# Mutating an antibody Fv against FliW

The starting design is an antibody Fv set against the flagellar biosynthesis protein FliW from Arcobacteraceae, with both chains touching the target. All structures here are predicted, and every verdict on binding is computed from them rather than measured.

Target sequence: MYKIELPLLGFENIKELNIKTIDNNFSTLILNENKKLNINIVDISYFKKMNFNFNIDDEVLKKLHIHEQKDFKIYFCVVMQNPIEDSIVNLAAPILINEKHKLIGQYVIKNKIPKLLTTLKDNIL

Starting design: VH: QVQLVQSGAEVKKPGASVKVSCKAFGYTFTKYNMHWVRQAPGQGLEWVGWINPKSGKTNYAQKFQGRVTMTRDTSISTAYMELSRLRSDDTAVYYCARFHAPGHLLDIWGQGTMVTVSS VL: DIQMTQSPSSVSASVGDRVTIACRASESIGNNLNWYQQRPGKAPQLLIYAANYRASGVPSRFSGSGSGTDFTLTINSLQPEDFATYYCQQFDDDPLTFGGGTKLEIK

Modelled complex:
């Protein structure tokens, strides 16, 4: 069970969730098991990072108990499309996960980034 | 062409072990989990388990826990499923299938390996 | 384990017919359901994913619908190559489980 320290957009009343690991790159956030309210997420490592950089506020780092890079992982929310390779990836509001402390939050990026959305087939950030 | 090519048919006696191979072509082997599914003659599909080829981590159906071992050799893009202490009701076609995580689906299947267990 | 029940177990139909195949889950699975087609002597092939999305290359005569516990696969205007066995498969929870199959036979 993970504690949500920064609200998930559109699900601000949800305070805890479970995470199901699917494979190396993909996981599912389980918000309400009975209602099948799930969010698909992809690890940033799925993509080749060329020019994608963002800053995380000190307040957010503190809330998520993050002191260095190894303390957390960065994911993006994925909206399924047909074909699957065209599935839409939200780059503007990454999911930050501290696995050690079981903390999670959605961070809305404040600095300008080259693109707000990508797809699974476009694997360069 | 993306494909999975499995090893040939096997005939085994009860109590023996069998090791089926599944070689991947045309995609990055370590990027996708590999699932194993079996089908007894005239019967439906039964999930056996999966292996993460990058880490080697596995997950087996409870029915097979203790009898199945899934491994891989990333240098030759090949997954293996070994089933021990064979019984006659293990007679089935064994399929490997690539798991496509975004869709939670088995998108590419091997041709199947018939394993026959008889005395 | 989530049990998947398919009905009917077999159906006879003619080329050009419309066929509907049902799949029921023992508990709500949302839209976490896939459909596979298995032609005689061949490996299964993905047909529909996430209840209603057609896989690449699947003809538009195939459609999926449903959510929760009740799902259907519909084949409009059957073709000779559609005579096969169809399986549903849930991915809501481990272990992955398949329905018992629906064999579609030529009348």

Numbering runs sequentially along each chain. Heavy-chain CDR-H3 lies across a hydrophobic surface formed by target I22, F26, I84 and L120, while heavy-chain T30 and N52 hydrogen-bond to target N24. Light-chain Y49 holds the target loop spanning Q81 to I84, and light-chain D92 and D94 form salt bridges with target K36 and K20, respectively.

## Step 1: heavy-chain N33Y

N33Y is expected to leave the complex about as stable as before. In CDR-H1, asparagine only grazes target I22 and D23. Tyrosine rests against D23, as heavy-chain A101 now does, but the added contact brings no clear benefit. The starting design remains the current lead.

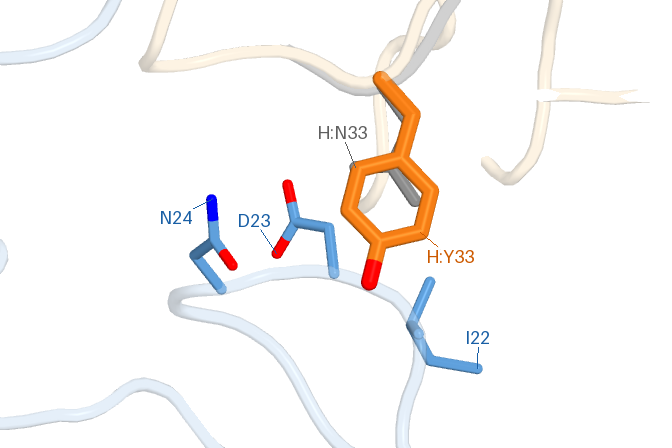
Heavy-chain N33Y, with the old side chain in gray, the new one in orange, and target I22, D23 and N24 in blue. Each close-up shows one of several predicted models, with close polar atoms joined by dashes; a bond that most other predictions lack is treated as absent in the text.

## Step 2: heavy-chain P102L

If tested, P102L should come out ahead of the current lead. The CDR-H3 proline contacts target F26, I84 and L120. Leucine keeps F26 and I84 and exchanges L120 for N40, V78 and M80, while heavy-chain L105 loses target I84. The longer side chain probably fills this largely hydrophobic pocket better. P102L is carried forward.

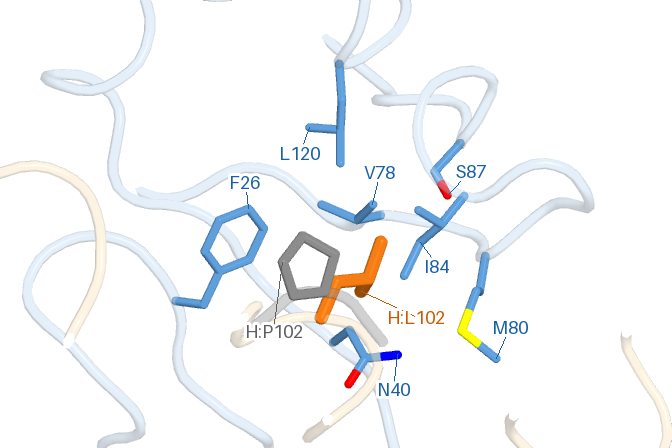
Heavy-chain P102L among target F26, N40, V78, M80, I84 and L120.

## Step 3: heavy-chain F99W

Against the current lead, F99W likely loses heavily on binding. Phenylalanine in CDR-H3 leans on target I22, whereas the tryptophan variant cannot be placed reliably. The larger ring may not fit, though there are no dependable contacts to confirm this. F99 stays.

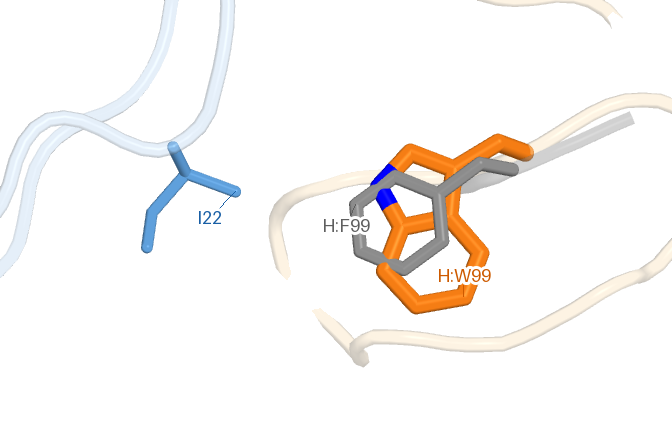
Heavy-chain F99W beside target I22.

## Step 4: heavy-chain H104F

The predicted effect of H104F on binding is unfavorable. Either ring at this CDR-H3 position sits against target I22. Heavy-chain K31 gains hydrogen bonds to target N25 and Y46, but light-chain D94 loses its salt bridge to target K20. That loss, or the removal of a polar side chain, may outweigh the gains. The mutation is dropped.

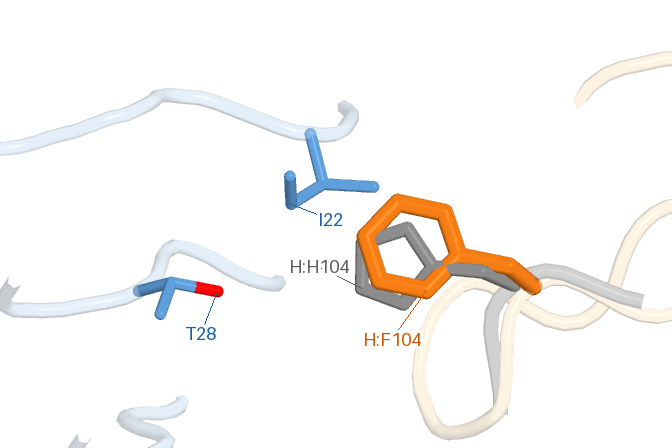
Heavy-chain H104F near target I22 and T28.

## Step 5: heavy-chain L102W

L102W is expected to weaken the complex greatly. Leucine nestles among target F26, N40, V78, M80 and I84, and no trustworthy arrangement emerges with tryptophan. A rigid double ring is plausibly too bulky for the pocket. L102 stays.

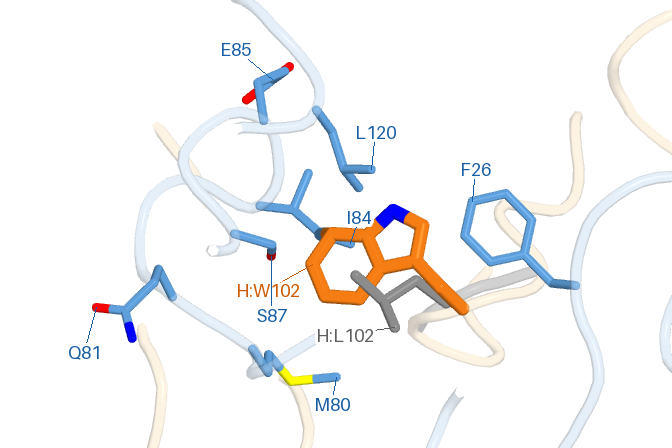
Heavy-chain L102W with nearby target residues, including F26, M80, I84 and L120.

## Step 6: heavy-chain H104R

In a test, H104R should outperform the current lead. Arginine keeps histidine's contact with target I22 and also lies along target K20, bringing two positive charges close. However, light-chain D93 gains a salt bridge to K20, which may offset the repulsion, and light-chain Y53 picks up target Q81. H104R joins P102L in the current lead.

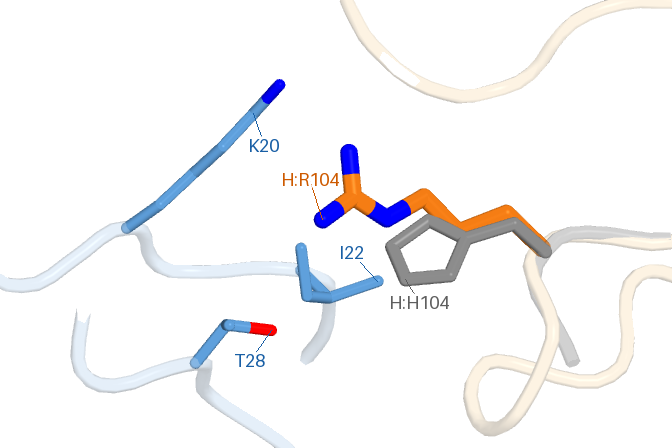
Heavy-chain H104R beside target K20, I22 and T28.

## Step 7: heavy-chain K57E

K57E likely ties with the current lead on binding. Neither lysine nor glutamate makes a lasting target contact from this CDR-H2 position, which probably explains why reversing the charge matters so little. K57 stays.

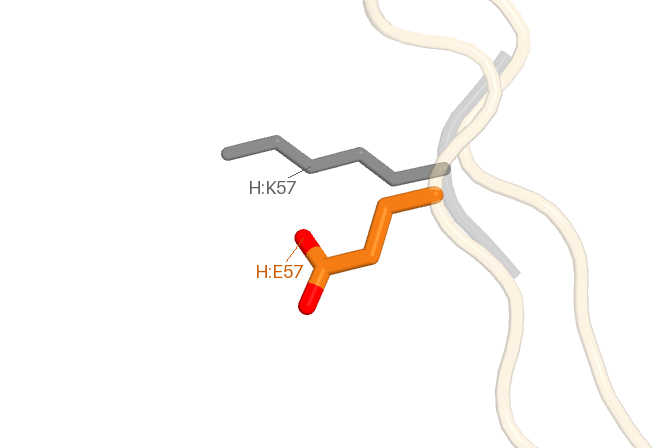
Heavy-chain K57E, with no target residue close enough to show.

## Step 8: heavy-chain L102W

On a lead that now carries H104R, the computed effect of L102W is again strongly unfavorable. Leucine's contacts in the pocket around target F26 and V78 once more give way to a complex that cannot be modelled with confidence. The repeat supports a size limit, and L102 is retained.

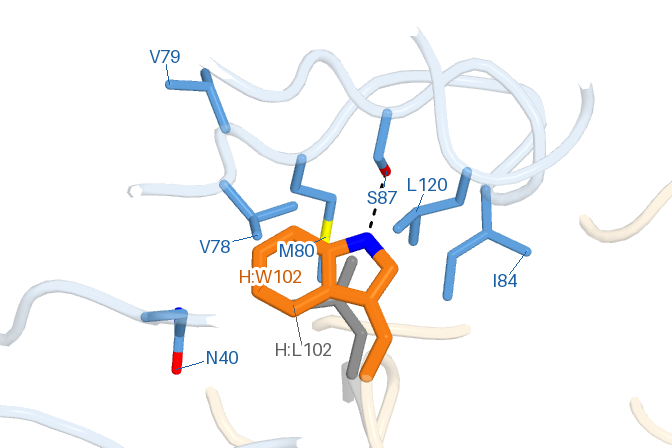
Heavy-chain L102W with nearby target residues, including N40, V78, M80 and I84.

## Step 9: light-chain N32V

N32V is expected to strengthen the complex. Neither asparagine nor valine consistently touches the target from this CDR-L1 site, but heavy-chain R104 gains a hydrogen bond to target T28. Valine may help position the arginine, although the contacts do not show how. N32V is carried forward.

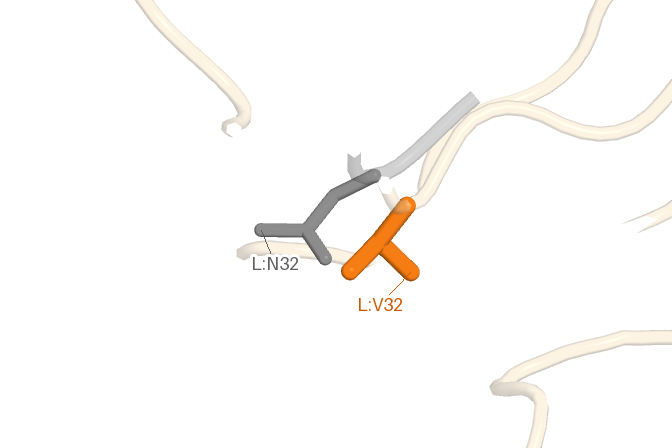
Light-chain N32V, with no target residue near enough to draw.

## Step 10: light-chain R54K

If tested, R54K should come out level with the current lead. Arginine in CDR-L2 only brushes target N82 in this lead. Lysine hydrogen-bonds to it through its backbone, and light-chain A50 settles against target M80. The charge is conserved and a backbone bond needs no particular side chain, which may explain the tie. R54 stays.

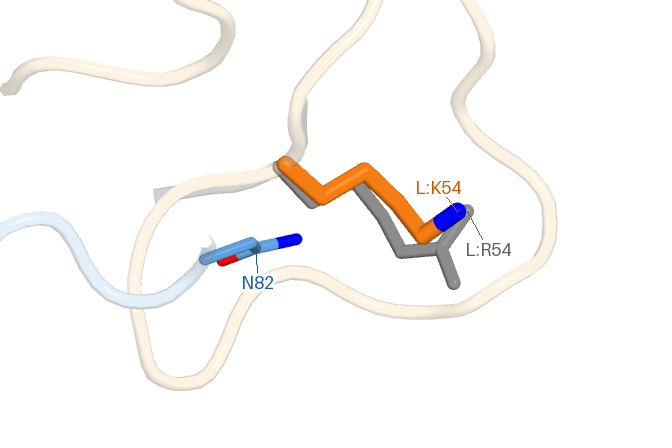
Light-chain R54K next to target N82.

## Step 11: light-chain Y53L

Against the current lead, Y53L is a likely tie on binding. The CDR-L2 tyrosine lies against target Q81 and N82, while leucine just skims M80 and N82. Light-chain D92 also moves clear of negatively charged target E33. Either that relief compensates or the ring contributes little. Y53 is kept.

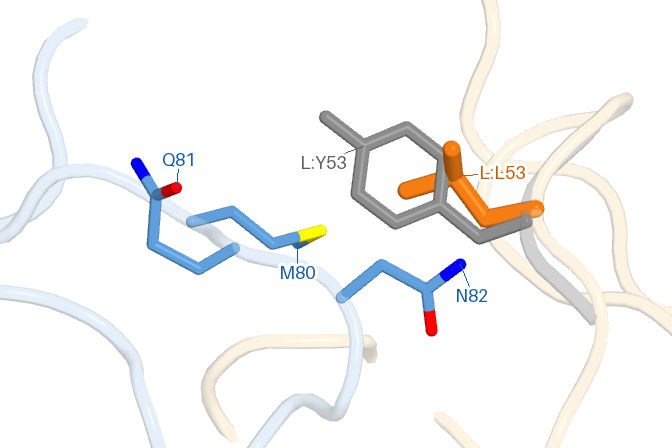
Light-chain Y53L alongside target M80, Q81 and N82.

## Step 12: heavy-chain R104Q

The modelled effect of R104Q on binding is unfavorable. Glutamine keeps target I22 and replaces the like-charge pairing at K20 with a hydrogen bond, but gives up the bond to T28. Target K36 also loses its hydrogen bond with light-chain S28 and its salt bridge with light-chain D92. These losses apparently outweigh the gains, which include a bond from light-chain F91 to target K20. R104 stays.

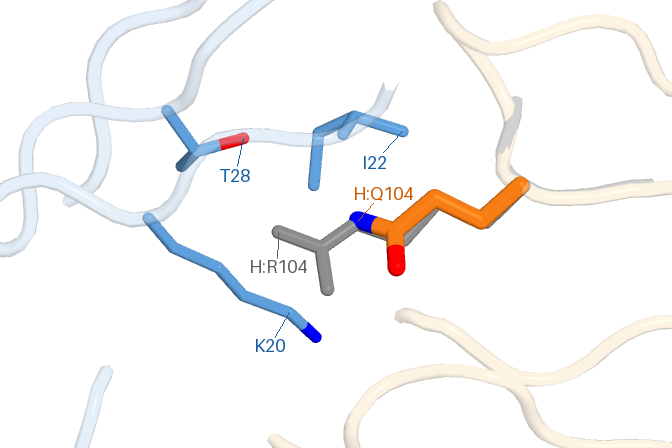
Heavy-chain R104Q near target K20, I22 and T28.

## Step 13: light-chain Y49E

Y49E is expected to weaken the complex severely. This framework tyrosine presses against target M80 and I84 and hydrogen-bonds to N82 and the backbones of Q81 and I84. Glutamate scarcely reaches that loop, and bonds to target N24 and K36 also disappear, despite new heavy-chain bonds to target I124 and Y46. A shorter, charged side chain seemingly cannot replace the ring and its hydroxyl. Y49 stays.

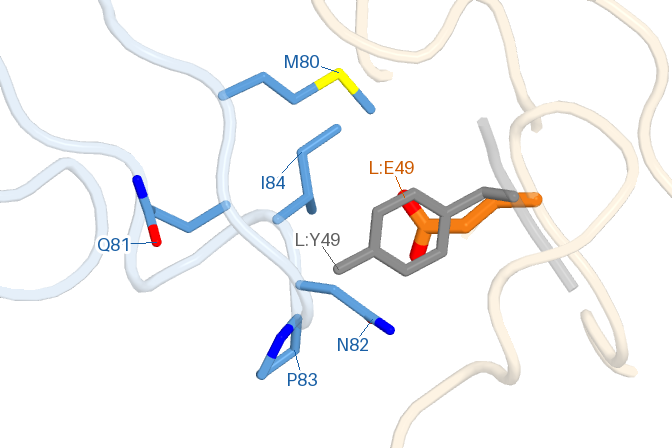
Light-chain Y49E beside target M80, Q81, N82, P83 and I84.

## Step 14: light-chain A50I

In a test, A50I should fall behind the current lead. Isoleucine turns alanine's marginal CDR-L2 contact with target M80 into a firm one. However, light-chain Y49 loses target M80, light-chain Y53 loses target Q81, and light-chain S28 loses its bond to target K36. The branched side chain probably crowds its neighbors. A50 stays.

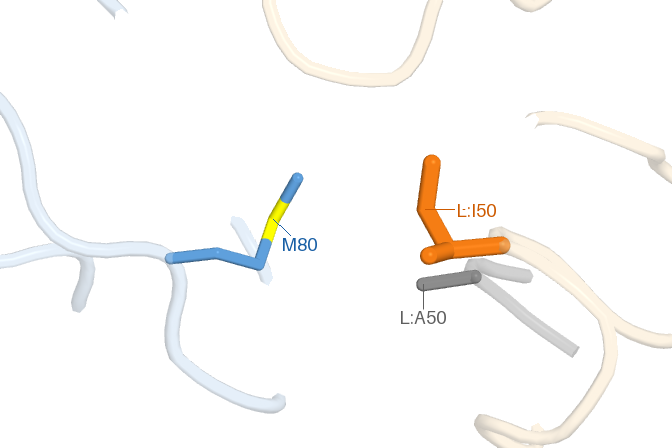
Light-chain A50I next to target M80.

## Step 15: heavy-chain L102M

L102M likely matches the current lead on binding. Methionine keeps all of leucine's partners and adds target L120, suggesting that a flexible hydrophobic chain also fits. Changes elsewhere may cancel any gain: heavy-chain K31 loses its bond to target N123, heavy-chain A101 loses target D23, and heavy-chain D107 approaches like-charged target E85. L102 stays.

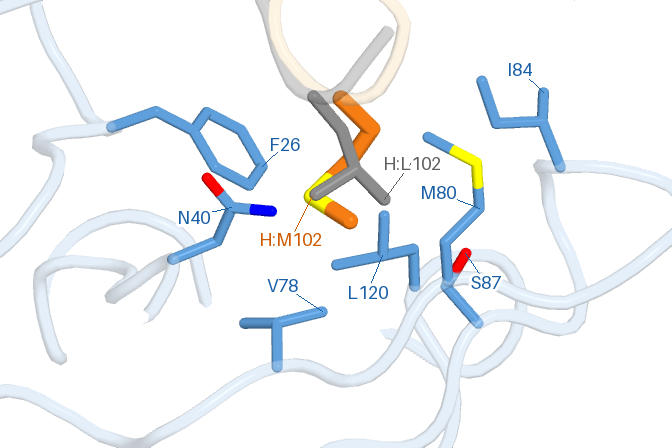
Heavy-chain L102M among target F26, N40, V78, M80, I84 and L120.

## Heavy-chain P102L/H104R with light-chain N32V

The best design overall combines heavy-chain P102L/H104R with light-chain N32V. It is predicted to bind far better than the starting design, with moderate confidence in the modelled interface.

Final design: VH: QVQLVQSGAEVKKPGASVKVSCKAFGYTFTKYNMHWVRQAPGQGLEWVGWINPKSGKTNYAQKFQGRVTMTRDTSISTAYMELSRLRSDDTAVYYCARFHALGRLLDIWGQGTMVTVSS VL: DIQMTQSPSSVSASVGDRVTIACRASESIGNVLNWYQQRPGKAPQLLIYAANYRASGVPSRFSGSGSGTDFTLTINSLQPEDFATYYCQQFDDDPLTFGGGTKLEIK

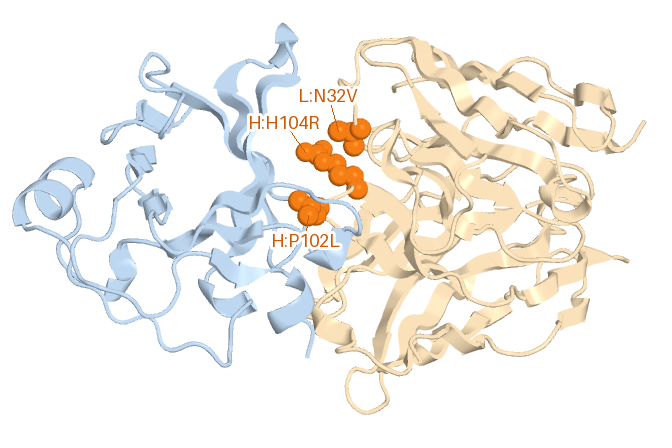
The whole final complex, with the target in pale blue, the binder in pale orange and the mutated side chains as orange spheres.

## What FliW wants from a binder

On the heavy chain, the predictions favor a medium-sized hydrophobic residue at 102, leucine or methionine, for the pocket lined by target F26, V78, M80 and I84. They favor phenylalanine at 99 against target I22, and arginine at 104, which can both touch target I22 and hydrogen-bond to target T28.

On the light chain, they favor tyrosine at 49 to hold the target's M80 to I84 loop, a small neighbor at 50, and valine at 32, apparently as indirect support. Acidic residues at 92 and 93 pair with target K36 and K20, though no step tests them directly. The substitutions tried at heavy-chain 33 and 57 and light-chain 53 and 54 make little predicted difference.

The predictions disfavor tryptophan at heavy-chain 99 or 102, phenylalanine or glutamine at heavy-chain 104, glutamate at light-chain 49 and isoleucine at light-chain 50. A new contact needs to be weighed against those it displaces.